Student: What is the most distinctive residue at this site?

Tutor: A phenylalanine of the target, lying in a broad helical surface where both helices of the starting minibinder reach it. The target is the nucleotide exchange factor GrpE from the Parcubacteria group. Every structure and outcome we discuss comes from computation, not measurement.

Student: Here is the target sequence: MIMIKEIGGIIAESDEEKPISPEELICQLETQIAEQNAIIENLRRKNKEDELQRESATAMSLVSAGERRKTLSSVNRRTETALDQTRRKITEYSGEFFKTLRDLGVAEGRLYQIEERRAAMALAILDAYQVHVKSTAPLHRALMDSLKFIIKSSGLSIINPQYNSKFDYELHSCNRNNDDPGKDFNGVKIDRCLHCGIKESNELDEEPVIFKKAEVVLQEE

And here is the starting binder: MSEKEKIEKKILESVLSKIKEVLSMLENIDKETSDGEDKELVRQFIKIYKIHIEILEILIKSY

The two are predicted to dock like this:
Amino acid sequence: MIMIKEIGGIIAESDEEKPISPEELICQLETQIAEQNAIIENLRRKNKEDELQRESATAMSLVSAGERRKTLSSVNRRTETALDQTRRKITEYSGEFFKTLRDLGVAEGRLYQIEERRAAMALAILDAYQVHVKSTAPLHRALMDSLKFIIKSSGLSIINPQYNSKFDYELHSCNRNNDDPGKDFNGVKIDRCLHCGIKESNELDEEPVIFKKAEVVLQEE
Amino acid sequence: MSEKEKIEKKILESVLSKIKEVLSMLENIDKETSDGEDKELVRQFIKIYKIHIEILEILIKSY
């Protein structure tokens, strides 16, 4: 029997004497519940403090990585200026490239000639995006902004399903089961995205091309 | 070749010249960037722009 003897509780009588009334027992139980709740709150507070300490240590590590990144990148003043000039031309000229493809209405007979190269471009864009998603400290803001512009202006969309979104065989793949082809995972909730996918934006009149499905882990049922 | 097609081809050739300019700028940045994440990202942009050029060259040839 655990009598809460001095720590946050009401001091109970010795364990030998008279029976505890129902009212006294209820009071003791309420006291124990309050003490357990306080312990839980302190543990939650301690977890929060530990999380903040890990975030602070991560921030200090990111500062150190930022200093190493500056050194490793060798991005000096001249290179930073060249990057800014290049970013502006990327925005202007890639926009002009995609506008030109749209405006010329590159005839349906010509579009099939570039289908493999369009797919290769979508995959190359996805590869660059994956570096950004996995990086804790993006190294070139100018190039990162340019990559987002290229994705938008090229009529592409990243497939990056969030936690709790629904699995869709058209957009997603998972490793869960090559052994049960009859099992229906459609609509099962996604736990996390392992690798983003990429597709055409839904703004076209036709069904968008899926260049690569997102690889996901499903939640346990 | 029609007058419309001549104009279209010239537009594509102008865009090709501009894309080649960006590629040249990226290649210069790559030469001056130390190995690491910065250089990897620059090289990925170089790959993307080489594909832009391939697309433009295929389309221009189709005229």
């Amino acid at each position: 029997m655990i009598m809460i003897k001095e720590i946050g509780g009401i001091i109970a009588e010795s364990d030998e004497e008279k029976p505890i009334s129902p009212e006294e027992l209820i009071c003791q139980l309420e006291t124990q519940i309050a003490e357990q709740n306080a312990i839980i709150e302190n543990l939650r507070r301690k977890n929060k403090e530990d999380e903040l300490q890990r975030e602070s240590a991560t921030a200090m590590s990111l500062v150190s990585a930022g200093e190493r990144r500056k050194t490793l990148s060798s991005v000096n003043r001249r290179t930073e200026t060249a990057l800014d000039q290049t970013r502006r031309k990327i925005t202007e000229y890639s926009g002009e490239f995609f506008k030109t493809l749209r405006d010329l209405g590159v005839a349906e007979g010509r579009l099939y000639q570039i289908e493999e190269r369009r797919a290769a471009m979508a995959l190359a864009i996805l590869d660059a995006y994956q570096v950004h998603v996995k990086s804790t400290a993006p190294l070139h803001r100018a190039l990162m902004d340019s990559l987002k512009f290229i994705i938008k202006s090229s009529g592409l969309s990243i497939i990056n399903p969030q936690y709790n979104s629904k699995f869709d065989y058209e957009l997603h793949s998972c490793n869960r089961n090559n052994d049960d082809p009859g099992k229906d995972f459609n609509g099962v909730k996604i736990d996390r995205c392992l690798h983003c996918g990429i597709k055409e934006s839904n703004e076209l009149d036709e069904e968008p091309v899926i260049f690569k499905k997102a690889e996901v882990v499903l939640q346990e049922e | 070749m029609s007058e419309k097609e001549k104009i279209e081809k010239k537009i594509l050739e102008s865009v090709l010249s501009k894309i080649k300019e960006v590629l040249s700028m990226l290649e210069n940045i790559d030469k001056e960037t130390s190995d690491g994440e910065d250089k990897e990202l620059v090289r990925q942009f170089i790959k993307i722009y080489k594909i832009h050029i391939e697309i433009l060259e295929i389309l221009i040839k189709s005229y």

Each trial mutates the best design so far, the parent. What does E5->A, early in the binder's helix 1, do?

Tutor: Predicted affinity is essentially unchanged, so the parent stays. E5 forms a salt bridge with the target's R110, while alanine makes no lasting contact. That bridge appears dispensable.

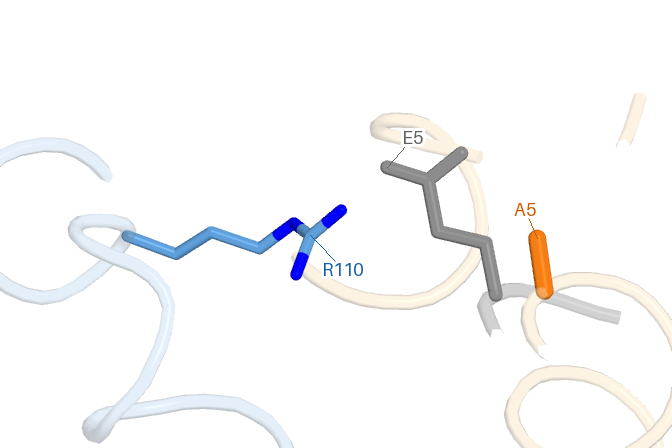
E5->A beside the target's R110, with the old side chain gray, the new one orange and target residues blue. In every panel, a dashed line is a polar contact in that particular model; the discussion ignores those that don't recur across predictions.

Student: What about V15->N in helix 1 together with D38->S in helix 2?

Tutor: The pair is expected to enhance affinity, and this design becomes the parent. V15 rests against the target's E96, F97 and T100, which asparagine only brushes. D38 contacts the target's L139 and hydrogen-bonds to H140, whereas serine touches both lightly. Elsewhere, the binder's I11, V22 and Y49 gain contact with the target's T100, I90 and I150, respectively. The helices may settle more closely, but neither mutation can be credited alone.

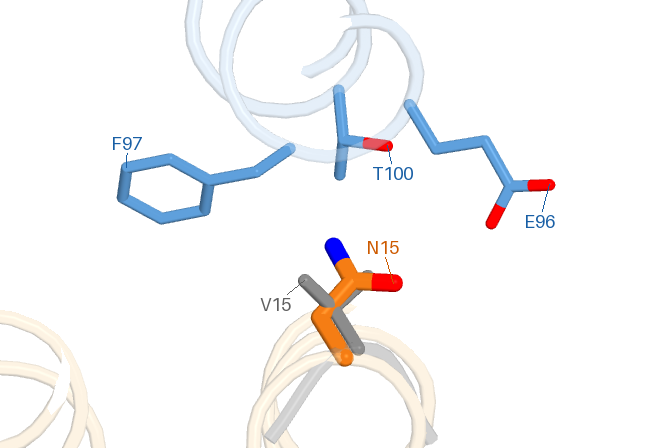
V15->N with the target's E96, F97 and T100.

Student: And L59->K, near the end of helix 2?

Tutor: It is predicted to bind far worse, and is dropped. L59 lies against the target's R110 and I114. Lysine meets L104 instead, the binder shifts, and its E5, E8 and I11 lose contacts. A positive charge probably fits poorly between an arginine and a hydrophobic side chain.

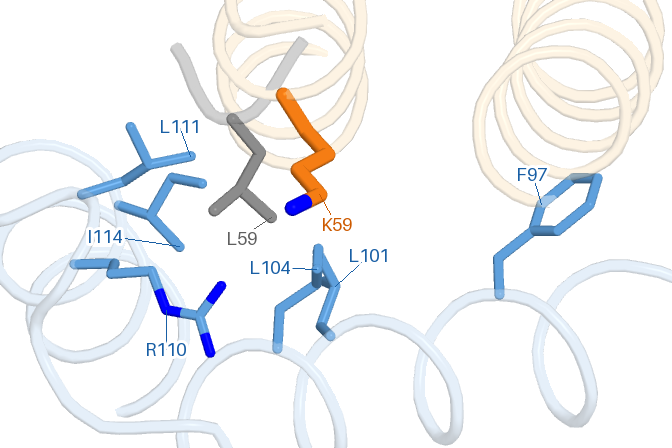
L59->K with the target's L104, R110 and I114 among the surrounding residues.

Student: How does L59->I compare with the parent?

Tutor: This too is expected to reduce affinity sharply, so leucine stays. Isoleucine keeps the target's I114 but loses R110, and the binder's I11 and I29 lose their contacts with T100 and A82. Hydrophobicity alone seems insufficient: isoleucine branches nearer the backbone, and this spot apparently needs leucine's shape.

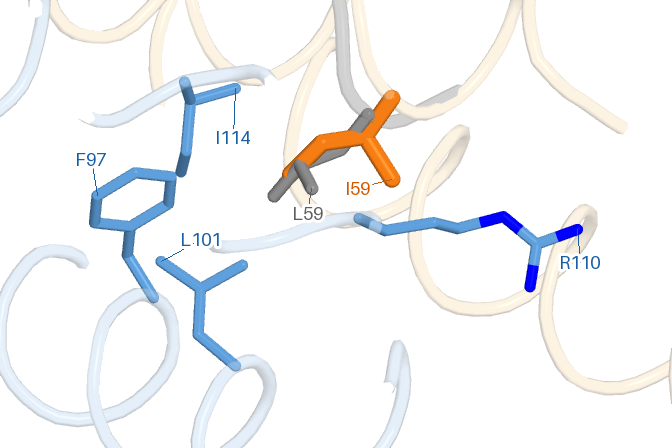
L59->I with the target's F97, L101, R110 and I114.

Student: What happens with E5->V?

Tutor: By the model, it is less likely to bind, and we keep E5. The R110 salt bridge disappears, but it does with alanine too, so that is a poor explanation. Although the binder's I51 gains the target's R117, F45 leaves I90 and Y49 loses its hydrogen bond to S94. Valine's weaker preference for helices might unsettle the binder.

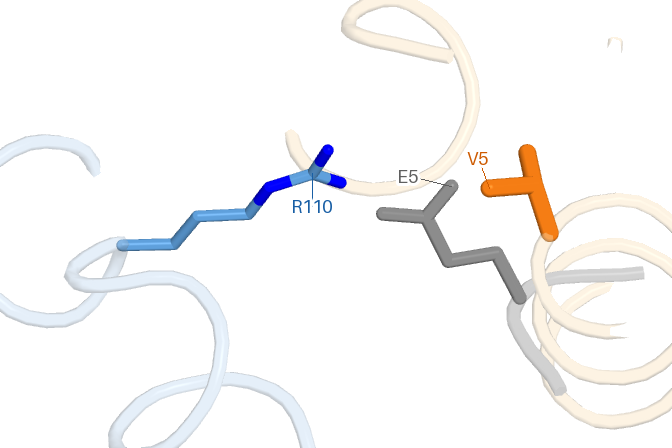
E5->V near the target's R110.

Student: And L12->Q, in helix 1?

Tutor: That is expected to hurt a great deal, and is discarded. In the parent, L12 only grazes the target's F97 and L101. Glutamine grazes L104, the binder moves, and its E5, E8 and I11 lose contacts. Such light contact hardly explains the loss; perhaps leucine helps hold the binder's helices in place.

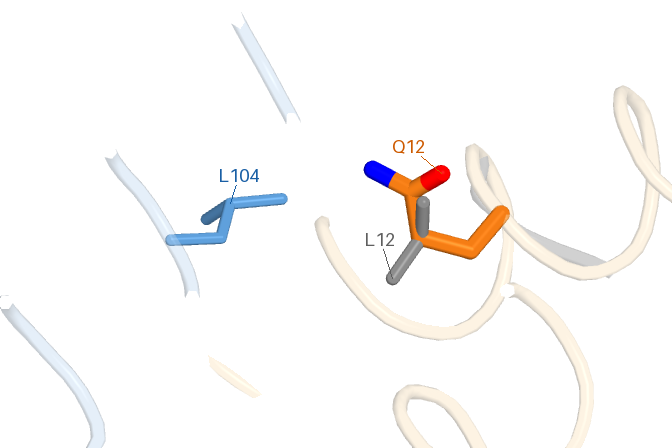
L12->Q near the target's L104, with the old binder laid onto the new pose.

Student: What does M25->Y do, farther along that helix?

Tutor: The prediction is worse binding, so methionine remains. M25 lies across the target's Q85, T86 and K89, while tyrosine just skims A82. The binder's V22 also loses K89 and I90, and I11 loses T100. A flexible chain can probably follow this surface where a rigid ring cannot.

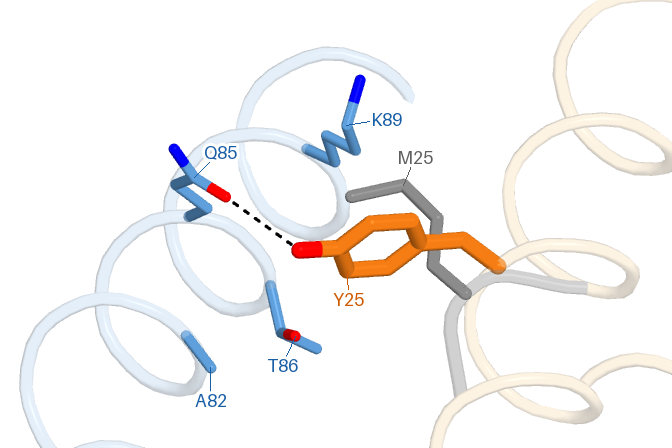
M25->Y with the target's A82, Q85, T86 and K89.

Student: How about S38->T?

Tutor: It is expected neither to help nor to hurt, and serine stays. Threonine adds faint contact with the target's T79 and L83 to serine's light touch on L139 and H140. The binder's S62 also gains a backbone hydrogen bond with R110. Either small hydroxyl side chain seems acceptable here.

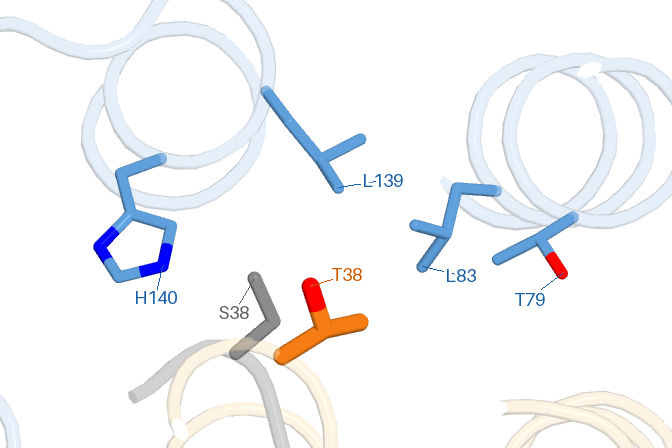
S38->T with the target's T79, L83, L139 and H140.

Student: And L41->F, in helix 2?

Tutor: This design is predicted to bind better and becomes the parent. Leucine contacts the target's H132, H140 and L143. Phenylalanine keeps these and extends to M144 and L147, suggesting that the ring fills hydrophobic space that leucine leaves open.

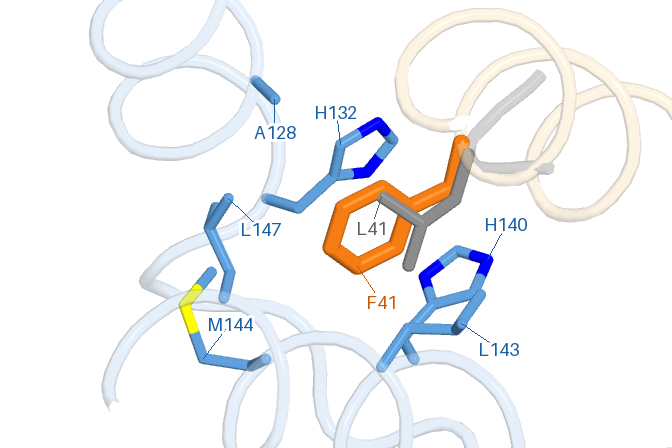
L41->F with the target's H132, H140, L143, M144 and L147.

Student: What comes of I51->D, midway along helix 2?

Tutor: The model makes it much less likely to bind, so it is set aside. I51 sits on the target's A120 and M121, and aspartate keeps only M121. New contacts from the binder's I55 to M121 and I58 to R117 do not compensate. Placing a carboxylate against nonpolar side chains probably costs it water and offers little in return.

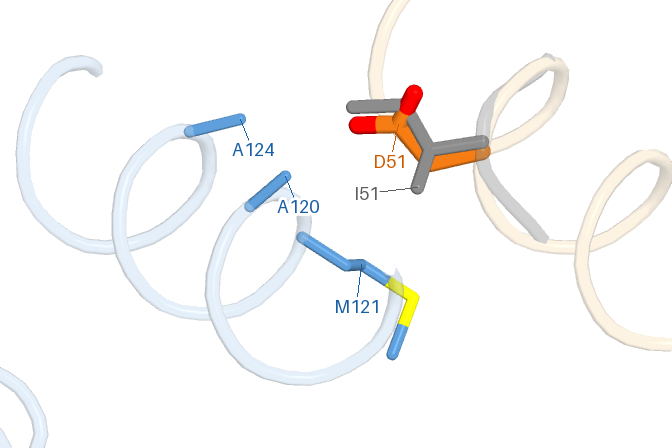
I51->D with the target's A120, M121 and A124, the old binder laid onto the new pose.

Student: What about I29->K in helix 1, with D35->G in the loop?

Tutor: Together they are expected to reduce affinity, and neither is kept. I29 contacts the target's A82, L83 and T86, but lysine retains only L83. Glycine gives up D35's faint touch on the target's H140. The binder's E37 gains a backbone hydrogen bond with H140, while S38 loses its bond there and N15 loses one to T100. The new charge or a looser loop could be responsible; this trial cannot separate them.

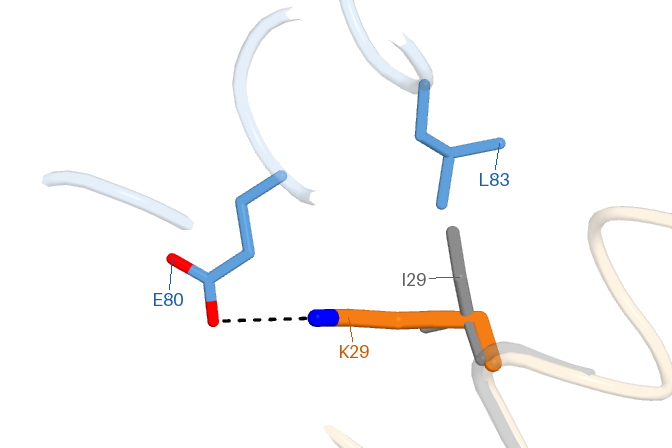
I29->K near the target's E80 and L83, with the old binder laid onto the new pose.

Student: And I19->M, in the middle of helix 1?

Tutor: Predicted binding is about the same, so the parent stands. Both side chains rest on the target's Y93, whose ring seems content with either hydrophobic partner.

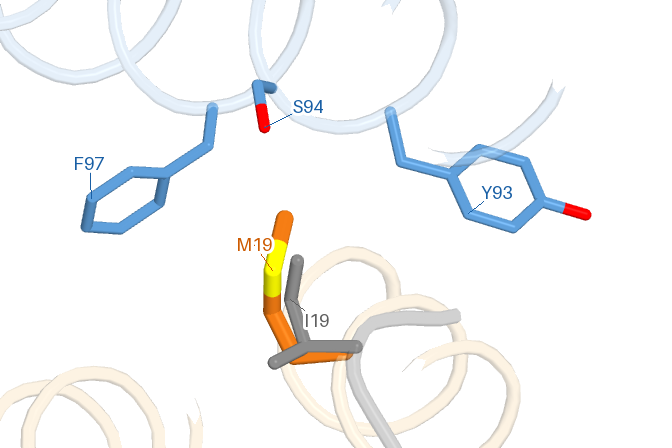
I19->M with the target's Y93, S94 and F97.

Student: What does Q44->A do in helix 2?

Tutor: It makes no clear difference to expected affinity, and glutamine stays. Alanine keeps contact with the target's A128 but cannot form Q44's hydrogen bond to H132. The binder's S38 also loses its bond to H140, while E40 gains contact with H132 and I55 with M121. Those hydrogen bonds look replaceable.

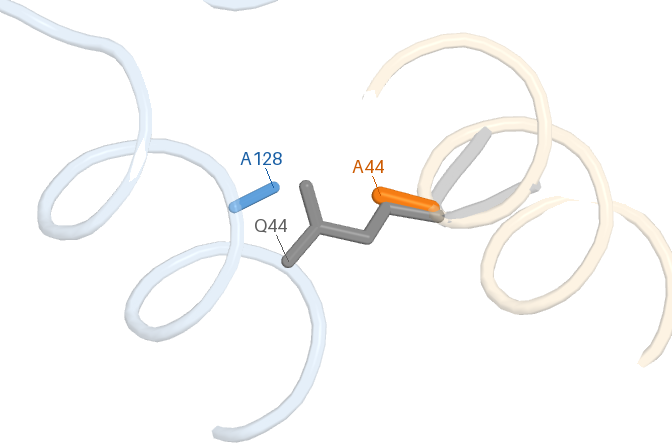
Q44->A beside the target's A128, with the old binder laid onto the new pose.

Student: And H52->M, on the same helix?

Tutor: That is expected to help, and it gives us a new parent. Histidine contacts the target's F98 and M121. Methionine keeps both and adds F97, the phenylalanine we began with. A pliable nonpolar chain plausibly suits this cluster better than a polar ring. Elsewhere, the binder's I51 gains R117, and E21 trades a hydrogen bond to Y93 for a salt bridge with K89.

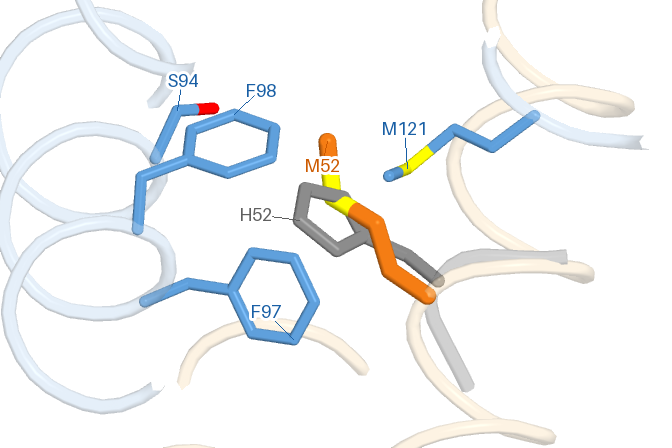
H52->M with the target's S94, F97, F98 and M121.

Student: How does I29->A fare?

Tutor: By the model, it is about as likely to bind, so I29 is retained. Isoleucine lies on the target's L83 and T86, whereas alanine scarcely reaches L83. This suggests that lost packing alone does not account for the earlier result with lysine and glycine.

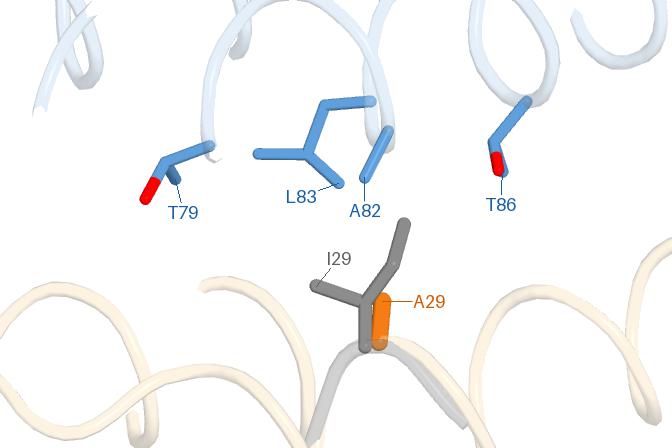
I29->A with the target's T79, A82, L83 and T86.

Student: What about K18->Q, in helix 1?

Tutor: Expected affinity holds level, and lysine stays. Glutamine still leans on the target's Y93 and replaces the salt bridge to E96 with a hydrogen bond, while the binder's E21 loses its packing against K89. The charge at position 18 appears optional.

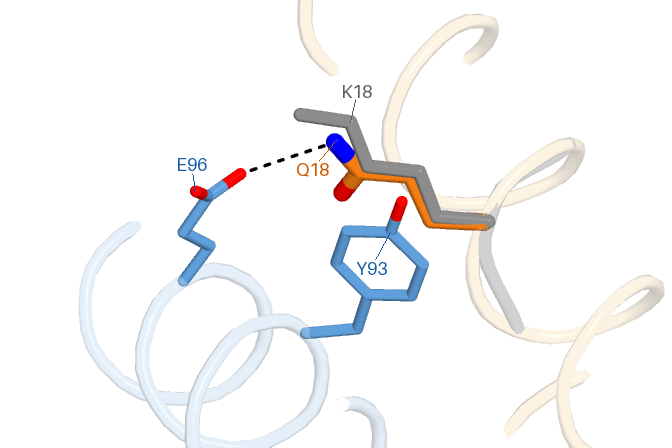
K18->Q with the target's Y93 and E96, the old binder laid onto the new pose.

Student: And E40->D, early in helix 2?

Tutor: It is predicted to bind neither better nor worse, so it is not adopted. Glutamate brushes the target's V131 and H132, and aspartate hydrogen-bonds to H132. That bond may merely replace one with water.

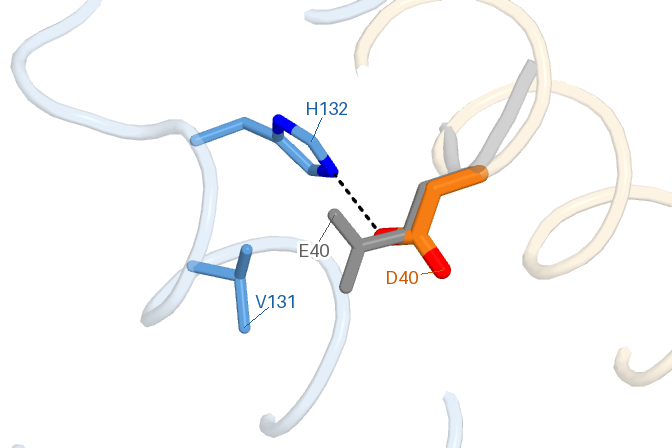
E40->D with the target's V131 and H132.

Student: What does E32->I do, at the end of helix 1?

Tutor: Predicted affinity is much as before, and the parent is unchanged. Glutamate skims the target's T79, while isoleucine settles against R78. The binder's S62 gains a hydrogen bond to Q113, and E21 loses packing against K89. Added contact at this edge seems to offer little.

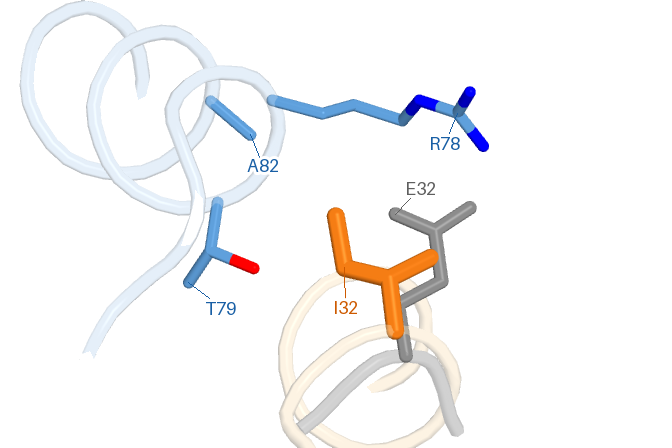
E32->I with the target's R78, T79 and A82.

Student: Which design is best overall?

Tutor: The one carrying V15->N, D38->S, L41->F and H52->M. It is predicted to bind far better than the start, with a confidently modelled interface in which the binder's N15 hydrogen-bonds to the target's T100, and S38 to H140.

Its sequence is: MSEKEKIEKKILESNLSKIKEVLSMLENIDKETSDGESKEFVRQFIKIYKIMIEILEILIKSY

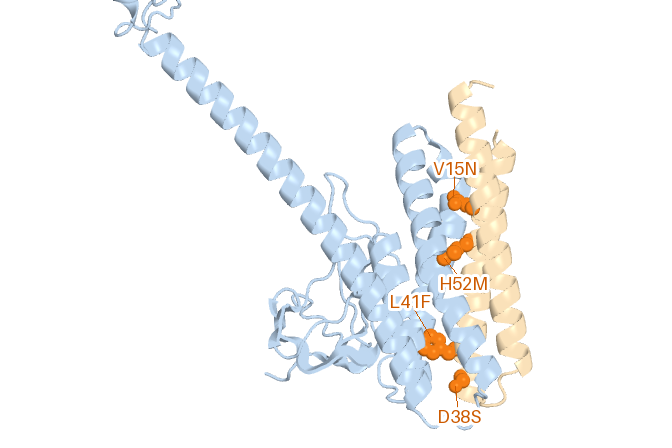
The whole final complex, with the target pale blue, the binder pale orange and side chains that differ from the start as orange spheres.

Student: So what does this target want from a binder?

Tutor: The predictions favor well-fitted hydrophobic side chains along helix 2: phenylalanine at 41 for the target's patch around L143 and M144, isoleucine at 51 on A120 and M121, methionine at 52 against F97 and F98, and leucine at 59 by R110 and I114. The binder's F45, I48, Y49 and I55 also make up this face, though no trial changes them. On helix 1, the predictions favor leucine at 12 and flexible methionine at 25. Asparagine at 15 and serine at 38 are supported as a pair.

The polar contacts at 5, 18, 40 and 44 appear to matter less, and 19, 29 and 32 allow some variation. The predictions argue against aspartate at 51, lysine or isoleucine at 59, glutamine at 12, tyrosine at 25, valine at 5, and lysine at 29 combined with glycine at 35.